# A helical minibinder and a bacterial carrier domain

Our target was a bacterial carrier domain-containing protein, and the sequence used may represent just one domain of it. The site of interest lay across a stretch of helical surface and its neighbouring loops.

The target sequence: MTAPSADILRNDVDEIIRRIRPDFKGEIKDADRLREDIGLDSLHAMELLSAVTEKYELDVDIEEVQEVKTVGDVVNFLTTTMG

The starting binder, a 75-residue minibinder: SEEEREERRRRRRILREELRQLRRERREFRRELRRRRAGGGGPPPPEDERDRDERVFRAFFRRYNEIRQRLRQVR

A model of the two together, with the target as the first chain:
């Protein structure tokens, strides 16, 4: 397997979220919803998708990721797309 | 033939260069958005400015996926 582990992916996702919302306080949890709990609007979500697809050189259709709702969903999407 | 392989290598090189340029443009656009949203004084942007920014991102993703798909087809 050439993809990073889920733990590594989660750390990368956390780092990107902190960069997008530097004012967000508290622990980021898998169950946190990107919009409702972390407060990412649609433009923030596109920034997140842009950063992760660039970092891992992924080919994703933005329409495919509309079902991604939580931080854990992001990691699962990355794991599945790379796996 | 070897001529066909050399042409495919050339096309792959060109497409990879286009991907690198597109990545730079998308990254710069993302940084610009962050500057406008984090450091801006004044009123929040109007809704249609936000919609325009979303369309720009979608266009970057389409172009990126298109180039990656062509790169795969070159083999």
């Amino acid at each position: 397997m050439t993809a990073p582990s889920a733990d590594i992916l989660r750390n990368d996702v956390d780092e990107i979220i902190r960069r997008i919302r530097p004012d967000f306080k508290g622990e980021i949890k898998d169950a946190d919803r990107l919009r409702e709990d972390i407060g990412l609007d649609s433009l923030h979500a596109m920034e997140l998708l842009s950063a992760v697809t660039e970092k891992y050189e992924l080919d994703v259709d933005i329409e495919e990721v509309q079902e991604v709702k939580t931080v854990g969903d992001v990691v699962n999407f990355l794991t599945t797309t790379m796996g | 033939s070897e001529e066909e392989r050399e042409e495919r290598r050339r096309r792959r090189r060109i497409l990879r260069e286009e991907l690198r340029q597109l990545r730079r443009e998308r990254r710069e656009f993302r940084r610009e958005l962050r500057r406008r949203r984090a450091g801006g004084g004044g009123p929040p942007p109007p809704e249609d400015e936000r919609d325009r920014d979303e369309r720009v991102f979608r266009a970057f993703f389409r172009r990126y996926n298109e180039i990656r798909q062509r790169l795969r087809q070159v083999r």

On the target, the site offered the hydrophobic side chains of Leu43, Met46, Leu49, Val60 and Ile62, with the small hydroxyl groups of Ser50 and Thr53 among them. It was also rich in acids, including Asp41, Glu47, Glu54, Asp59 and Glu63.

Everything I describe here, structures and binding outcomes alike, was computed rather than measured in a laboratory. A script chose the swaps, and each variant was built on the running best and compared with it. We begin with the starting design, two helices joined by a loop, which could not be placed on the target with any confidence.

## Side chains along the two helices

The first variant carried Y64Q, in the binder's second helix, and the predicted result was no change in binding. The swap traded a large aromatic ring for a smaller polar amide. Neither version had a reliable position on the target, so I have no contacts to compare, and the starting design stayed as the running best.

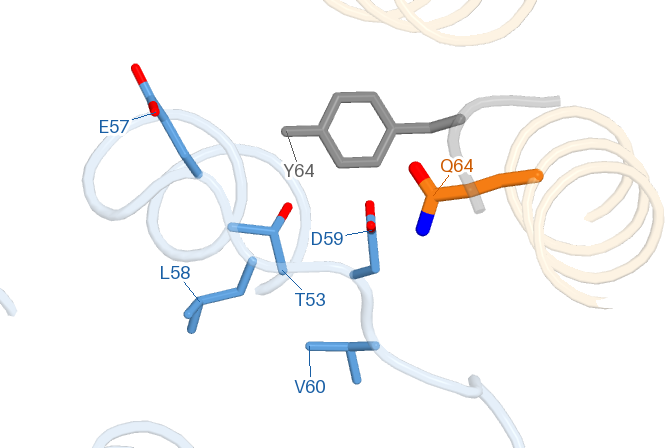
Y64Q, with the old side chain in gray, the new one in orange, and target residues including Glu57, Leu58 and Asp59 in blue. These views use one predicted model apiece and draw its polar contacts as dashes; the text goes by what most predictions agree on, which may be fewer bonds.

Given Y64R at the same position, predicted binding stayed level. A positive charge might seem a natural partner for so acidic a site, but the binder was already rich in arginine, and another brought no well-defined complex. Tyr64 remained.

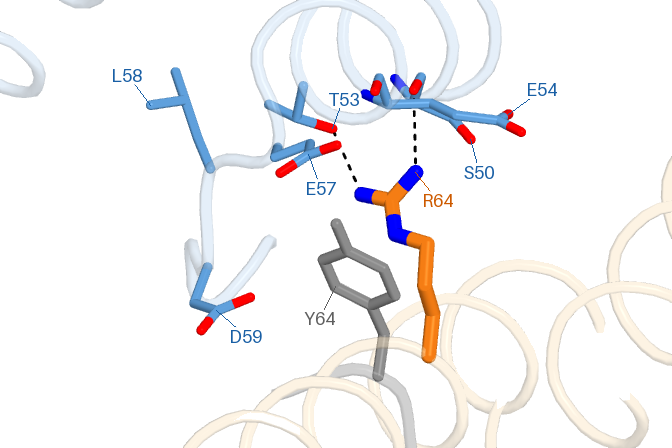
Y64R, shown with target residues including Glu54, Glu57 and Asp59.

With R37K in the first helix, the binder was expected to track the running best closely. Lysine kept the positive charge while giving up arginine's broad guanidinium group. The placement was still uncertain, and the swap was left behind.

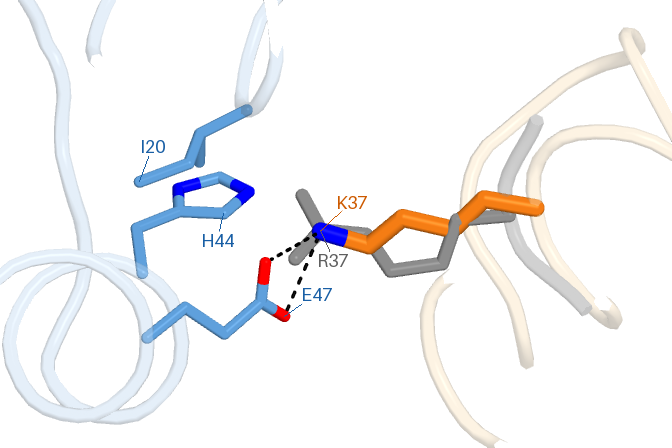
R37K beside target Ile20, His44 and Glu47, with the old binder laid onto the new pose.

The computed call for R58Y, back in the second helix, was no change. Replacing a charged side chain with an aromatic one left the docking unresolved, so the running best was still the starting design.

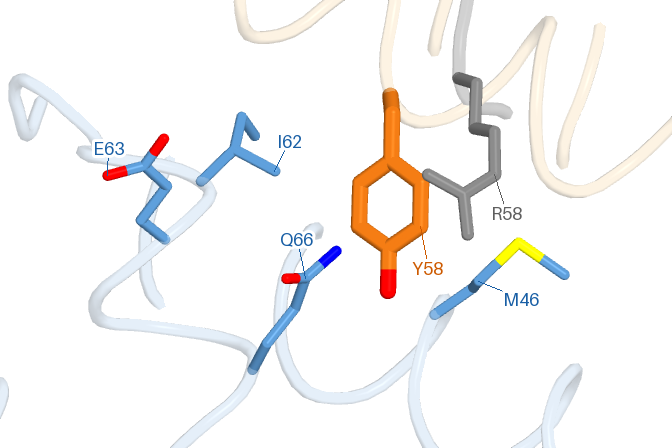
R58Y, shown with target Met46, Ile62, Glu63 and Gln66.

When the binder took on D53S+F61L+Y64A+N65G, all in the second helix, the predicted result was a loss of binding. Every side chain became smaller, two aromatic rings disappeared, and glycine tends to destabilize a helix. Any of that may have mattered, but without a trustworthy structure or the separate swaps, I cannot assign a cause. None was kept.

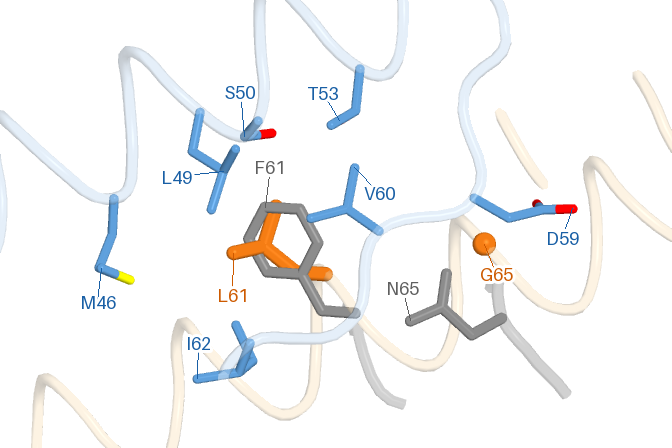
The F61L and N65G swaps, with target residues including Met46, Leu49, Val60 and Ile62.

## The second helix and the target's hydrophobic surface

Given E54A, in the second helix, predicted binding rose. The binder now had a well-defined position, with its Ala54 resting against Ser42 and Leu43 of the target.

Why might a smaller residue have helped? Glutamate is long, charged and costly to strip of water, so it probably sat poorly beside a leucine on an acidic surface. Alanine's methyl group could fit closely, and alanine also favours a helix. That is an inference, since there was no dependable earlier structure. This variant became the running best.

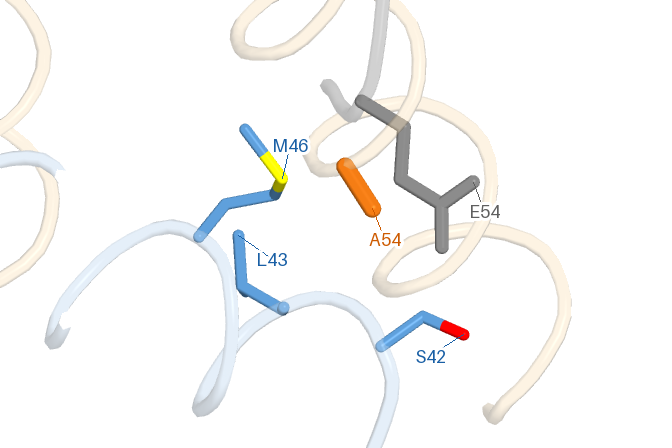
E54A, shown with target Ser42, Leu43 and Met46.

With F61D, two turns along that helix, the binder was expected to fall far short of the running best. Its Phe61 had nestled against target Met46, Leu49, Ser50 and Ile62, and with aspartate there, the binder could no longer be placed reliably. The likely reason was that a short, charged group could not cover this largely hydrophobic patch. Phe61 stayed.

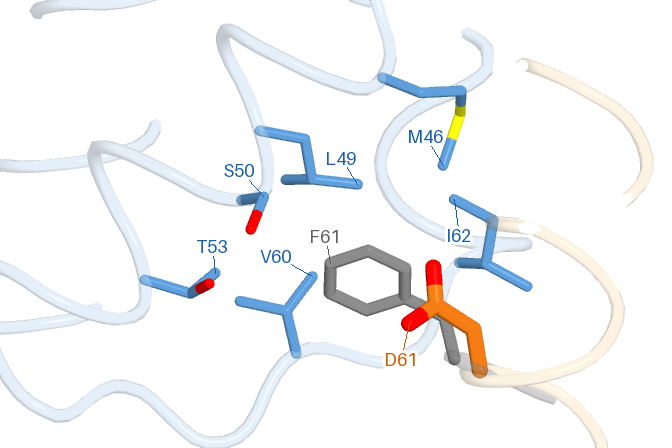
F61D laid onto the earlier design's pose, with target residues including Met46, Leu49, Ser50 and Ile62.

The computed call for F61Y was no change. Tyrosine preserved the ring and its contacts with target Met46, Leu49 and Ile62. It left Ser50, reached Val60 and Thr53, and formed a hydrogen bond with that threonine. Elsewhere, binder Arg30 stopped leaning on target Ser50. The patch seemed to accept either ring, and the new hydrogen bond brought no net advantage, so this variant was not adopted.

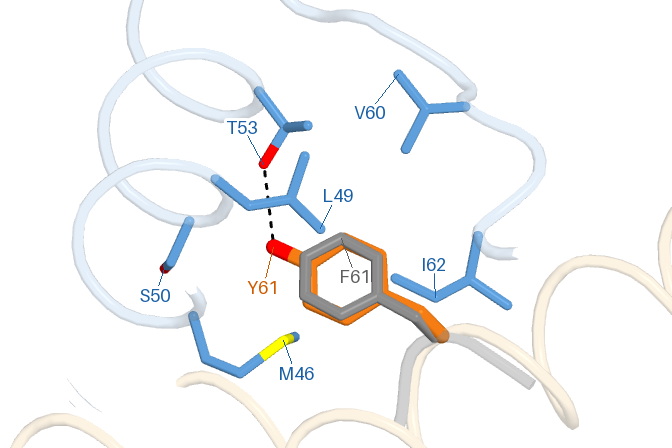
F61Y, shown with target residues including Met46, Leu49, Thr53 and Ile62.

When the binder took on Y64L, the predicted result was essentially unchanged binding. Its Tyr64 had touched target Asp59 and hydrogen-bonded to it, whereas leucine found no lasting partner. Binder Asn65 also lost contact with target Asp61.

Other interactions appeared, however. Binder Arg68 formed a salt bridge with target Asp59 and a hydrogen bond to the backbone of Val60, while binder Arg26 bonded to target Thr53. The gains and losses may have cancelled, and the running best still carried only E54A.

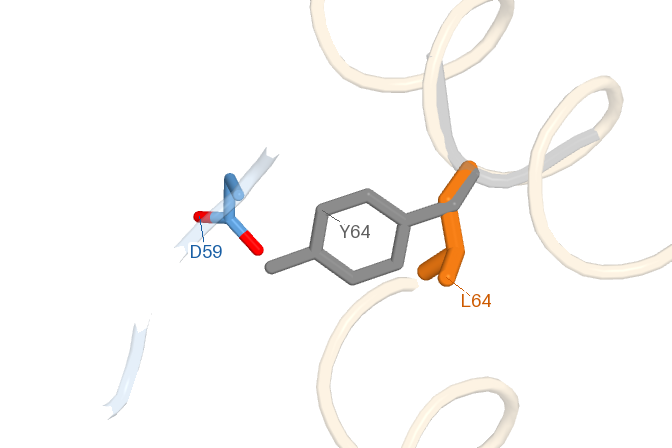
Y64L, shown with target Asp59.

## The first helix beside target Met46

Given R30L, in the first helix, predicted binding rose sharply. Binder Arg30 had lain against target Ser50 and Ala51, with a hydrogen bond to the serine. Leucine settled instead against target Met46 and Glu47, and the binder shifted on the surface.

Binder Arg26 took over the contact and hydrogen bond with target Ser50, giving up its salt bridge to target Glu54, which binder Arg23 now touched. The salt bridges from binder Arg37 to target Glu47 and from binder Arg50 to target Asp41 also disappeared.

Notice that the prediction improved even as salt bridges were lost. Exposed charge pairs compete with water and often contribute little, so a nonpolar leucine against methionine, together with the new seating, may have been worth more. R30L joined E54A in the running best.

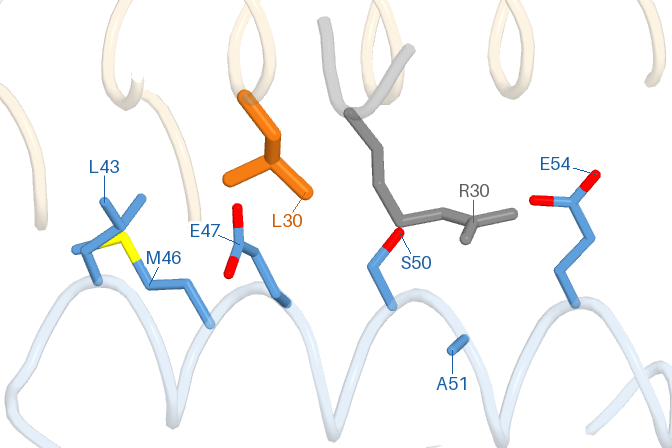
R30L, shown with target residues including Met46, Glu47, Ser50 and Ala51.

## The target loop around Asp59

With F61Y+Y64Q+N65T+R68Y along the second helix, the binder was expected to outbind the running best by a wide margin. Its Tyr61 kept the phenylalanine's contacts with target Leu49, Thr53, Val60 and Ile62, and added a hydrogen bond to Thr53. Where binder Tyr64 had only grazed target Leu58 and Asp59, Gln64 hydrogen-bonded to the backbone of Leu58.

At binder position 65, asparagine's hydrogen bond to the backbone of target Val60 gave way to one between threonine and target Asp59. At position 68, arginine had touched that aspartate and formed a salt bridge with it. Tyrosine lay across target Leu58 and Asp59 and bonded to the backbone of Glu57. Elsewhere, binder Arg26 lost its packing against target Ser50.

My reading is that the new side chains together suited a loop whose backbone was available for hydrogen bonding. No single swap can take the credit. F61Y and Y64Q had each been neutral alone, though in earlier designs. All four were carried forward in the new running best.

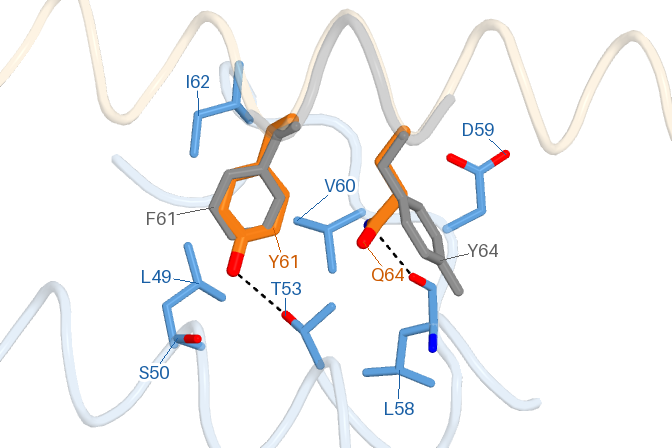
The F61Y and Y64Q swaps, with target residues including Leu49, Thr53, Leu58 and Asp59.

## The first helix and the connecting loop

The computed call for R27N, in the first helix, was a large loss. Binder Arg27 had rested on target Glu54 and formed a salt bridge with it, while the shorter, neutral asparagine only brushed Ser50 and Glu54. Binder Arg26 picked up a bridge to that glutamate and packing against Ser50, and binder Leu33 reached target Met46.

Farther along, though, binder Arg34, Arg37 and Gly39 lost their respective contacts with target Ile20, Leu43 and His44. Arginine's reach and charge at position 27 may therefore have helped align the whole helix. It was retained.

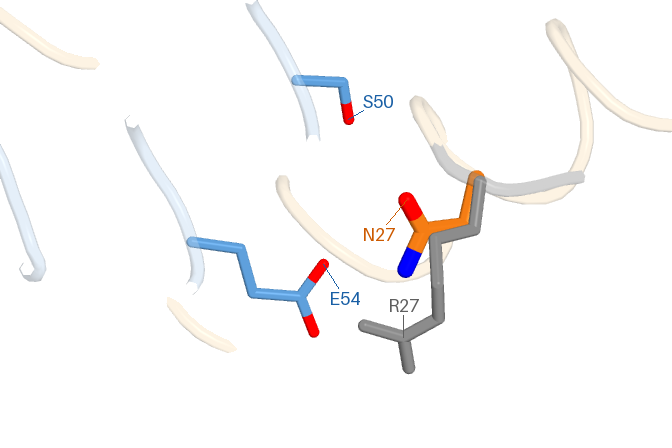
R27N, shown with target Ser50 and Glu54.

When the binder took on G39S, in its connecting loop, the predicted result was a loss of binding. The backbone of Gly39 had hydrogen-bonded to target His44. Serine made no persistent contact, and the backbone bond from binder Gly41 to target Asp41 went too. Glycine can adopt backbone angles that are difficult for other residues, and the loop probably depended on that freedom. The swap was dropped.

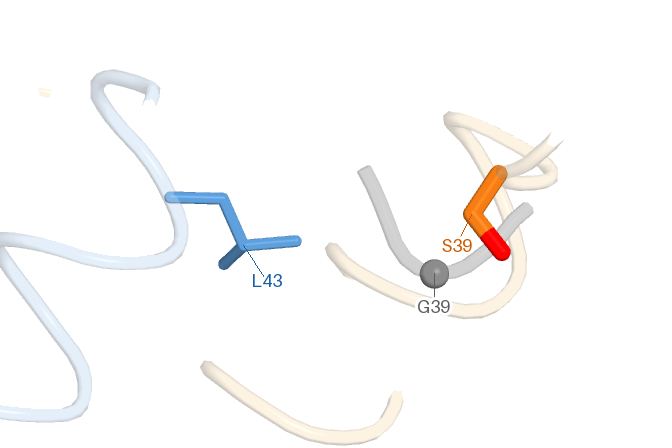
G39S, shown with target Leu43.

## Around target Leu43 and Met46

Given F57L, in the second helix, predicted binding dropped steeply. Binder Phe57 had spanned target Met46 and Leu49, but leucine reached only Met46, and the binder shifted. Its Leu30 moved from target Met46 to Ser50, its Arg23 left target Glu54, and its Arg26 lost the hydrogen bond to Ser50.

The salt bridges from binder Arg37 to target Glu47 and from binder Arg50 to target Asp41 returned without making up the difference. Being hydrophobic was apparently not enough here, and the ring's size and shape seemed to matter. Phe57 stayed.

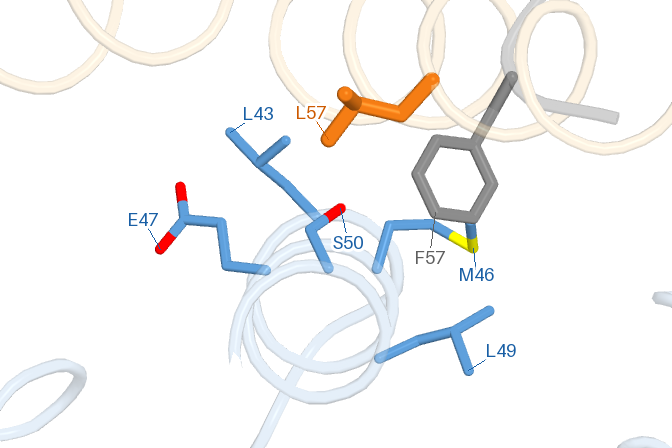
F57L, shown with target residues including Met46 and Leu49.

With R34K, in the first helix, the binder was expected to underperform the running best. Lysine kept arginine's salt bridge to target Glu47 and its contact with Leu43, but lost the packing against Glu47 and the hydrogen bond to the backbone of Ile20. Binder Arg37 also left target Leu43, and the binder loop lost its bonds to target His44 and Asp41, although binder Thr65 gained packing against target Asp59.

Since the charge was unchanged, the guanidinium group's reach and hydrogen bonding were the likelier explanation. Arg34 was kept.

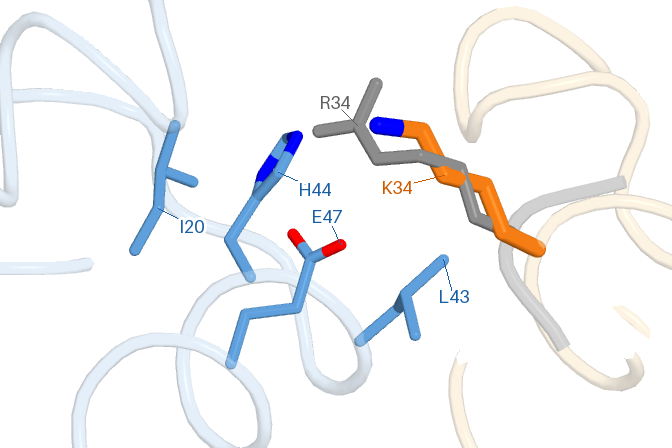
R34K, shown with target Ile20, Leu43, His44 and Glu47.

The computed call for L30N+R34M+F57A+R62Y, spread over both helices, was a large loss. Binder Asn30 gave up leucine's contact with target Met46 and only skimmed Ser50. Binder Met34 lost arginine's interactions with target Ile20, Leu43 and Glu47, and just reached Arg19. Binder Ala57 held on to target Met46 but not Leu49, and binder Tyr62 found nothing to replace arginine's salt bridge with target Glu63.

The binder shifted, bringing its Arg50, Asp53 and Ala54 to target Asp41, Leu43 and Ser42, respectively. Its Arg26 lost the bond to target Ser50, and its Arg37 left Ser42 and Leu43. The earlier swaps at positions 30, 34 and 57 made those plausible contributors, but these four effects could not be separated. The running best stood.

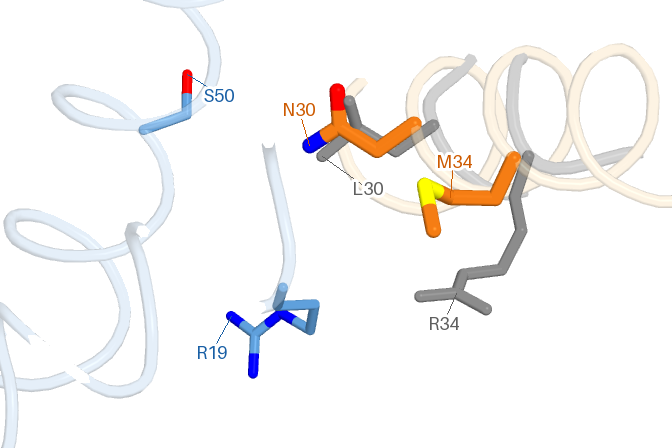
The R34M and L30N swaps beside target Arg19 and Ser50, with the old binder laid onto the new pose.

## The interface as a whole

The best design overall carried R30L+E54A+F61Y+Y64Q+N65T+R68Y. It was predicted to bind far better than the start, with a confidently modelled interface.

Its sequence: SEEEREERRRRRRILREELRQLRRERREFLRELRRRRAGGGGPPPPEDERDRDARVFRAFYRRQTEIYQRLRQVR

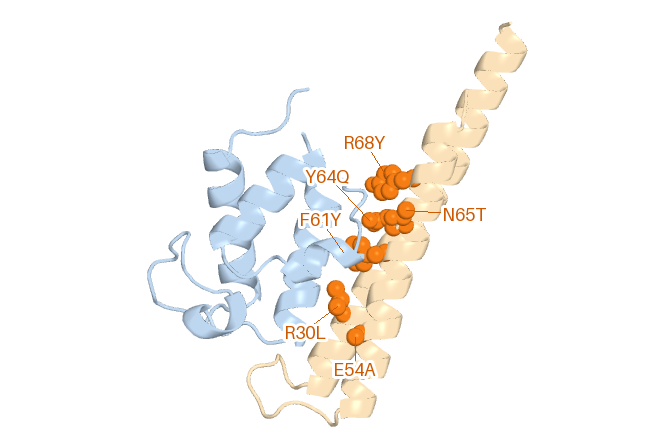
The whole final complex, with the target in pale blue, the binder in pale orange, and side chains that differ from the start as orange spheres.

So what did this target want from a binder? At the centre, the predictions favoured leucine at binder position 30 against target Met46, phenylalanine at 57 across Met46 and Leu49, and either phenylalanine or tyrosine at 61. At binder position 54, they preferred a small, neutral alanine to glutamate.

Along the target loop from Glu57 to Val60, they favoured binder Tyr61, Gln64, Thr65 and Tyr68 as a group, combining ring packing with hydrogen bonds. They also favoured arginines at binder positions 27 and 34, facing target Glu54 and Glu47, and glycine at 39 in the binder's loop.

The predictions argued against putting an acid on the hydrophobic patch, shrinking Phe57, shortening those two arginines or giving Gly39 a side chain. Nor did they reward salt bridges gained at the expense of the hydrophobic fit around target Met46.